Student: The target is Gibberellin-regulated protein 5 from Arabidopsis thaliana.

Target sequence: ARGGGKLKPQQCNSKCSFRCSATSHKKPCMFFCLKCCKKCLCVPPGTFGNKQTCPCYNNWKTKEGRPKCP

Starting minibinder sequence: NDYYSSKEIYKFFNEVENDNKVSEDLKEIIDDALDDVILIKLPGYVKKIPKEMEYEFKKFMISEVKEKGVKLSKKEKKILKKVPIMARNLLLH

Folding the sequences together gives this model.
Amino acid sequence: ARGGGKLKPQQCNSKCSFRCSATSHKKPCMFFCLKCCKKCLCVPPGTFGNKQTCPCYNNWKTKEGRPKCP
Amino acid sequence: NDYYSSKEIYKFFNEVENDNKVSEDLKEIIDDALDDVILIKLPGYVKKIPKEMEYEFKKFMISEVKEKGVKLSKKEKKILKKVPIMARNLLLH
């Protein structure tokens, strides 16, 4: 993963709060976003898409190949 | 009954993940259950989802514990009982 744009852990809550602001499923969104942010220290901009800006976040899949990070 | 914010739920699961008294097999079973039930199955569920989802968590985890032959300590049994409750709270608005 690249170091450019790397968040401090304390920023994850606010970045994930914005990322999850458009979904009706905020609690699950926040849960997985925070889990991914803890590992990747990156949250894509906007409320959807743009995952290519955060490769670690973009590439994390479940065992069944589904995206883990919202 | 029990209400937990997203932050409290995250803290619970993070503490389990970092607990060296919890076997890696149980940690993986919990993570797989969250992925399977919430990420994969949630979009297809109808009304009354939280109770049905709690049952699905219990069923998944019990099946995985049996299949992998995991022996649970007293602490791990307590954690396993709490997991479906914490996971159900992810589905509450």

All structures and binding effects discussed here are computed, not measured.

What does Lys68Arg do to the binder?

Tutor: It is predicted to diminish binding greatly. Binder Lys68, in helix 3, sits near the similarly charged target Lys63. Arginine keeps that positive charge, but the design has no reliable placement on the target, so contacts cannot explain the loss. The start remains the working design.

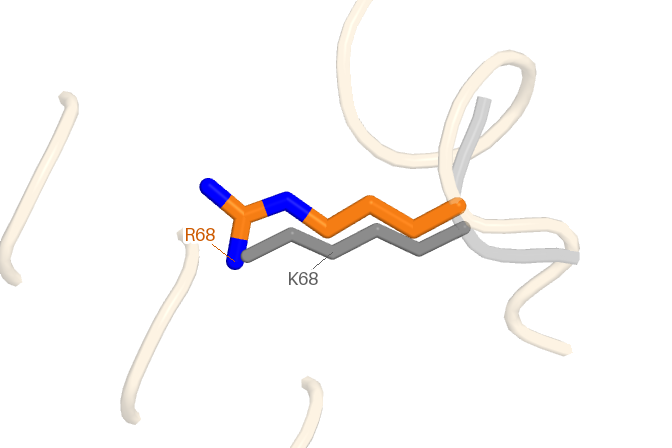
Lys68Arg, with the old binder laid onto the new pose; close-ups show old side chains in gray, new ones in orange and target residues in blue, though none is near enough here. Each close-up shows one of several predicted models, with close polar atoms joined by dashes; only those that persist from model to model count as bonds in the text.

Student: What about Tyr3Asn + Tyr10Phe + Pro43Glu?

Tutor: Computed binding goes down sharply. In the working design, the binder's loop residue Tyr3 rests against target Lys27, Tyr10 in helix 1 meets target Leu34, and Pro43 in helix 2 has no lasting contact. The new complex is uncertain, and this design cannot separate the substitutions' effects.

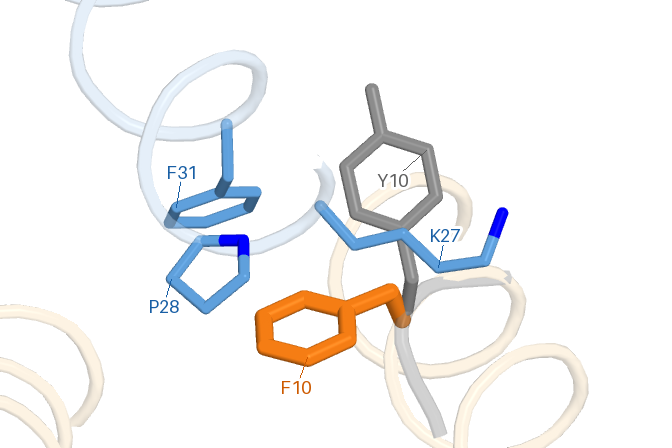
Tyr10Phe with target Lys27, Pro28 and Phe31, the old binder overlaid on the new pose.

Student: And Tyr10Phe alone?

Tutor: It is predicted to be very harmful. The ring that lay against target Leu34 loses only its hydroxyl, yet no trustworthy binding arrangement emerges. The reason is unclear.

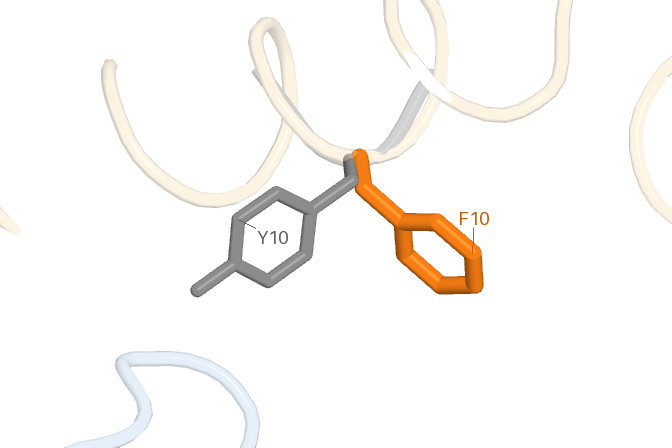
Tyr10Phe, with the old binder overlaid on the new pose and no target residue close enough to draw.

Student: How does Tyr10Lys + Phe57Ile + His93Gln fare?

Tutor: Computed binding drops steeply. Binder Phe57 in helix 3 had no regular target partner, and the terminal His93 only grazed target Ser24. Lysine removes the ring that met target Leu34, which may matter, but the new placement is too doubtful to tell.

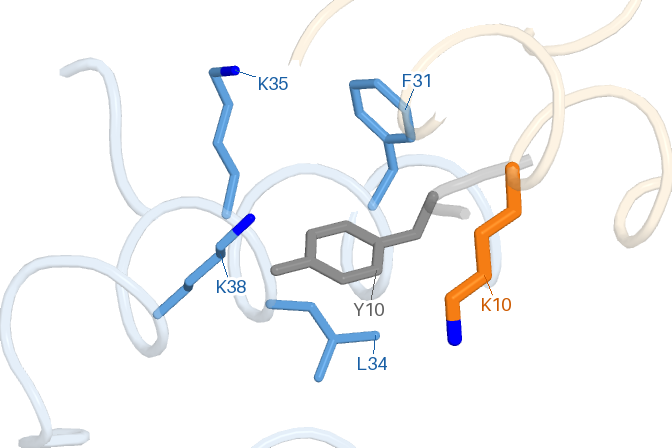
Tyr10Lys with target Phe31, Leu34, Lys35 and Lys38.

Student: What happens with Leu42Trp + Leu90Asp?

Tutor: The pair is predicted to diminish binding severely, leaving no dependable pose. Binder Leu42 in helix 2 brushed target His25 and Pro28, while Leu90 in helix 4 lay against target Lys27 and Phe31. Aspartate probably suits that aromatic surface poorly, though tryptophan's bulk could also be responsible.

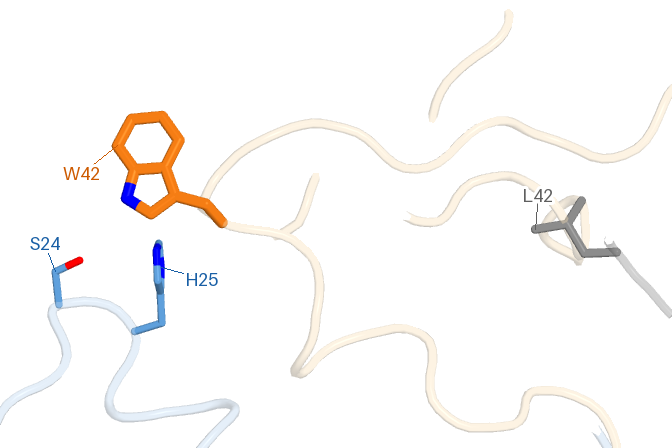
Leu42Trp with target Ser24 and His25, the old binder superimposed on the new pose.

Student: What about Tyr10Phe + Pro43Glu + Lys68Arg?

Tutor: Computed binding goes up, and this becomes the working design. Binder Phe10 keeps the contact with target Leu34 and adds target Lys35. Glu43 forms a salt bridge with target Arg66, where proline had no partner. Binder Arg68 still sits near target Lys63, and binder Ile40 loses touch with target Glu64.

The new charge pair plausibly helps, but each of these substitutions has also appeared in a much poorer design. The gain belongs to the combination, and the contacts do not fully explain it.

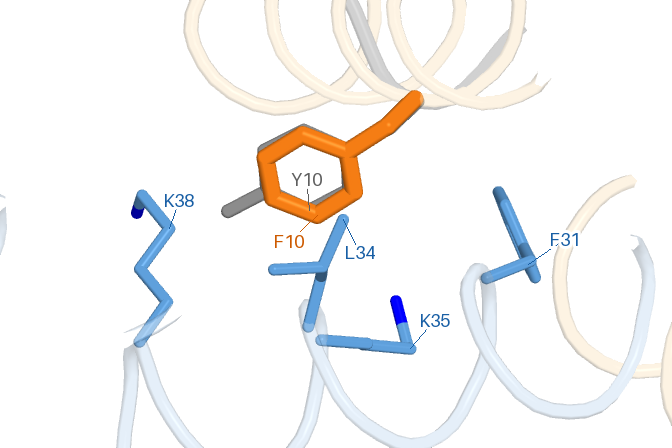
Tyr10Phe with target Phe31, Leu34, Lys35 and Lys38.

Student: What does Val83Ala do?

Tutor: It is predicted to boost binding and is carried forward. Neither side chain at this helix 4 position makes a consistent target contact, but binder Leu34 now reaches target Phe32. The smaller residue may let the helices settle differently, an indirect effect.

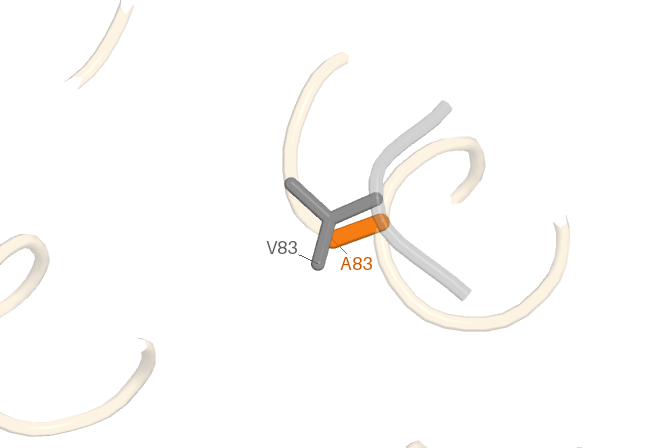
Val83Ala, with no target residue near enough to show.

Student: And Ser5Asp + Phe10Tyr + Leu39Ile?

Tutor: That set is predicted to be harmful and is not kept. Binder loop position 5 still only skims target Lys27, and either ring at position 10 meets target Phe31, Leu34 and Lys35. In helix 2, Leu39 touched target Phe32 and Lys68, whereas isoleucine keeps only Phe32. Its different branching may fit less well, though other contacts shift too and no substitution is isolated.

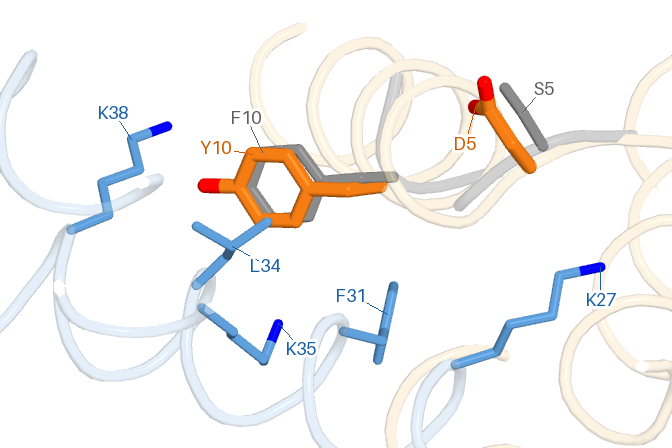
Phe10Tyr and Ser5Asp with target Lys27, Phe31, Leu34, Lys35 and Lys38.

Student: How does Glu28Asp + Leu42Gln compare?

Tutor: Computed binding goes down, so the working design stays. Glu28 in binder helix 2 formed a salt bridge with target Lys63, which the shorter aspartate does not hold. Gln42 trades leucine's packing against target His25 and Pro28 for a hydrogen bond to target Arg66. Binder Leu34 and Leu39 also leave target Phe32. New polar contacts elsewhere apparently do not make up for these losses.

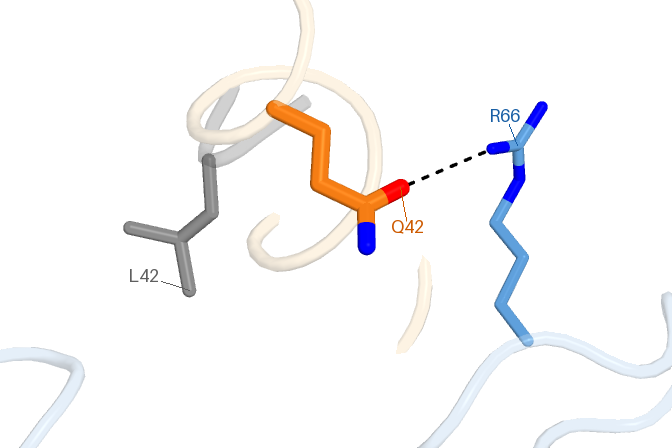
Leu42Gln with target Arg66, the old binder laid over the new pose.

Student: What about Asn20Asp?

Tutor: It is predicted to be harmless but no real help, and is not adopted. This binder loop position has no stable target contact either way. Elsewhere, binder Glu28 and Asp32 lose their salt bridges to target Lys63, while binder Tyr3 and Ser6 gain packing. Such changes may roughly cancel.

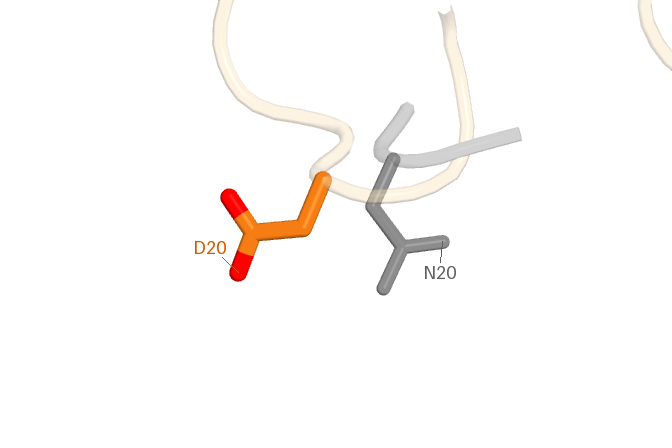
Asn20Asp, with no target residue within drawing distance.

Student: What comes of Asp31Ser + Glu43Ala?

Tutor: Computed binding falls a long way, and the binder's placement becomes unreliable. Asp31 in binder helix 2 paired with target Lys35 and Lys68, and Glu43 with target Arg66. Small neutral side chains cannot make those salt bridges, a likely cause, though the two losses need not matter equally.

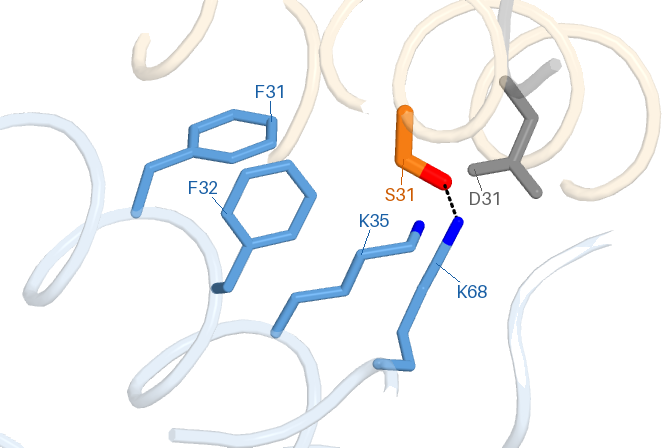
Asp31Ser with target Phe31, Phe32, Lys35 and Lys68.

Student: And Ser5Asp + Phe10Asp + Asp35Glu?

Tutor: Together they are predicted to be very harmful, with no credible pose to inspect. Binder Ser5 hardly met the target, but Phe10 covered target Phe31, Leu34 and Lys35. Asp35 in helix 2 lay against target Thr62 and paired with target Lys68. Replacing a ring with a small charged group probably spoils packing, and lengthening the acid at position 35 may also disturb the fit.

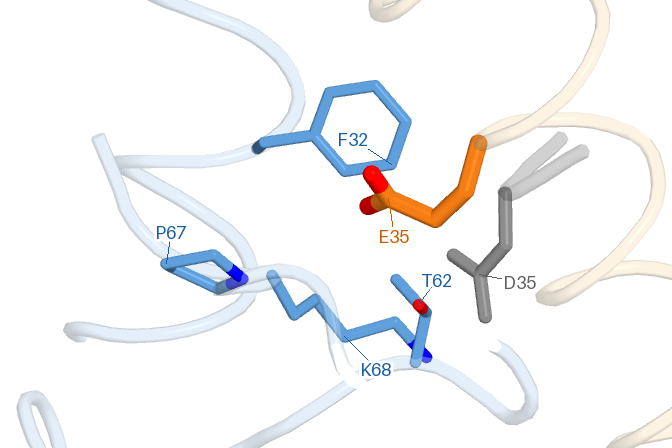
Asp35Glu with target Phe32, Thr62, Pro67 and Lys68.

Student: What does Ile40Pro + Phe60Lys do?

Tutor: It is predicted to be helpful and gives the new working design. Proline in binder helix 2 touches target Arg66, as isoleucine did, while position 60 in helix 3 remains without a steady partner. Binder Tyr3 gains a hydrogen bond to target Lys27 and Leu39 reaches target Arg66, although Ile9 leaves target Phe31. Proline often bends a helix and might adjust the fit here, but neither substitution can be credited alone.

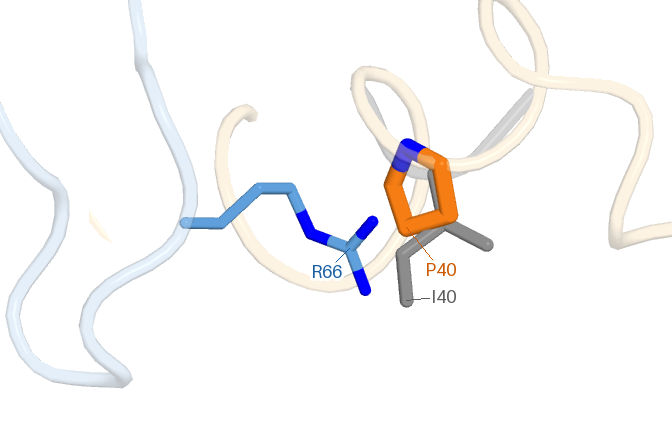
Ile40Pro with target Arg66.

Student: How about Ser5Asp + Asn14Asp + Asn18Trp?

Tutor: Computed binding goes up slightly, and all three join the working design. In binder helix 1, Asn14's hydrogen bond to target Lys38 becomes a salt bridge from Asp14. Binder positions 5 and 18 still make only glancing contact with target Lys27 and Lys38, respectively. The added charge pairing is a reasonable explanation, though it is not tested separately.

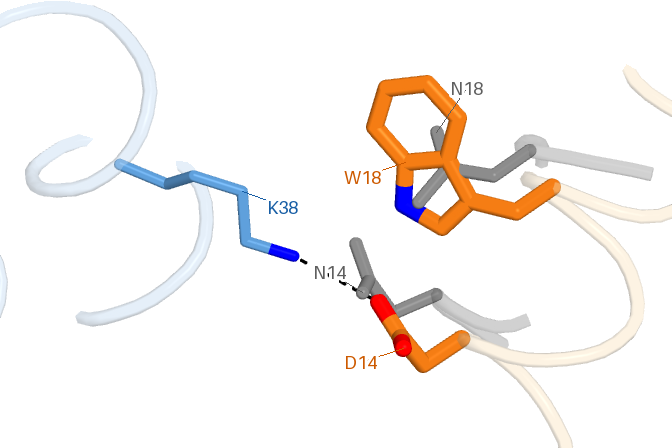
Asn14Asp and Asn18Trp with target Lys38.

Student: What happens with Asp14Lys + Asp31Ser + Tyr55Lys?

Tutor: This design is predicted to diminish binding greatly. Reversing the charge at binder position 14 removes the salt bridge to target Lys38. Ser31 gives up the bridges to target Lys35 and Lys68, scarcely reaching the latter. Position 55 in helix 3 has no persistent contact before or after. Both designs containing Asp31Ser fare badly, suggesting that this acid matters, although each has other substitutions.

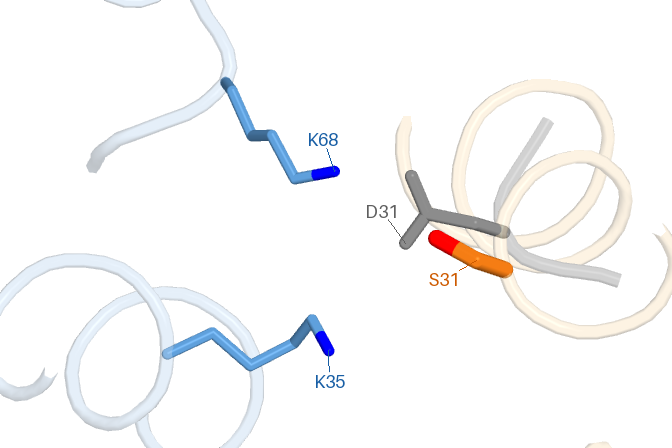
Asp31Ser with target Lys35 and Lys68.

Student: And Asp5Ser + Asp14Glu + Pro40Met?

Tutor: Computed binding goes far down. Binder Glu14 still pairs with target Lys38, Met40 still touches target Arg66, and Ser5 loses only a faint contact, so local changes explain little. Elsewhere, binder Tyr3 loses its hydrogen bond to target Lys27, and binder Leu34 and Asp35 lose packing with target Phe32 and Lys68, respectively, while other contacts form. The overall fit may have shifted.

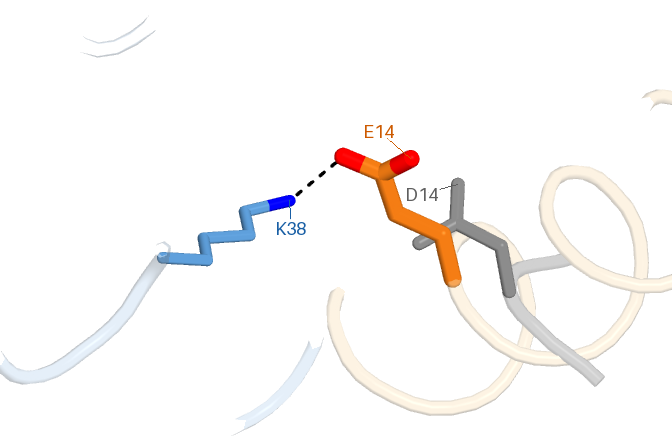
Asp14Glu with target Lys38.

Student: What about Leu34Met + Glu43Gln + Asn89Gln?

Tutor: Computed binding is essentially unchanged, and the working design stands. Methionine in binder helix 2 covers target Phe31 and Phe32 as leucine did. Gln89 in helix 4 keeps a backbone hydrogen bond to target Lys27, which needs no particular side chain. Glu43 no longer has a steady contact in the working design, whereas Gln43 meets target Arg66 and hydrogen-bonds to the backbone of target Pro67. That may offset the loss of binder Asp31's salt bridges and Tyr3's hydrogen bond.

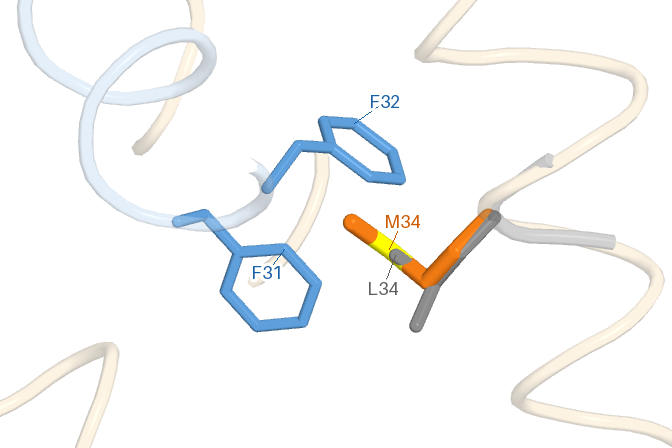
Leu34Met with target Phe31 and Phe32.

Student: Which design ranks best overall?

Tutor: The one carrying Ser5Asp + Tyr10Phe + Asn14Asp + Asn18Trp + Ile40Pro + Pro43Glu + Phe60Lys + Lys68Arg + Val83Ala. Its predicted binding is far better than the start's, and its interface is modelled with confidence.

Its sequence: NDYYDSKEIFKFFDEVEWDNKVSEDLKEIIDDALDDVILPKLEGYVKKIPKEMEYEFKKKMISEVKERGVKLSKKEKKILKKAPIMARNLLLH

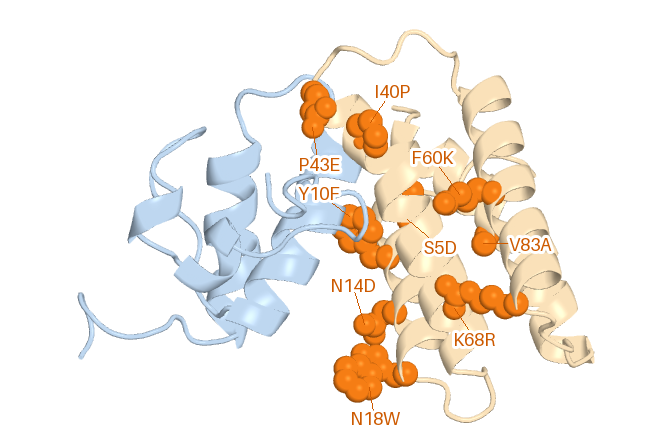
The whole final complex, with the target pale blue, the binder pale orange and side chains that differ from the start as orange spheres.

Student: So what does this target want from a binder?

Tutor: The predictions favor hydrophobic packing bordered by acids. Binder Phe10, Phe13, Leu34, Leu39 and Leu90 cover the patch around target Phe31 and Phe32, while Leu42 meets target His25, Pro28 and Cys29. Position 10 appears to need an aromatic ring, with the choice depending on the other substitutions, and binder position 34 accommodates leucine or methionine.

Around that patch, binder Asp14 pairs with target Lys38, Glu17 and Asp31 with target Lys35, Glu28 and Asp32 with target Lys63, and Asp31 and Asp35 with target Lys68. Binder Tyr3 and the backbone at positions 89 and 92 hydrogen-bond to target Lys27.

The predictions disfavor designs that put charges at binder positions 10 or 90, serine at 31 or lysine at 14. Designs that change an acid's length at 14, 28 or 35, or replace Leu42, also rank lower. Most of this evidence comes from grouped substitutions, so each preference is best judged within the whole design.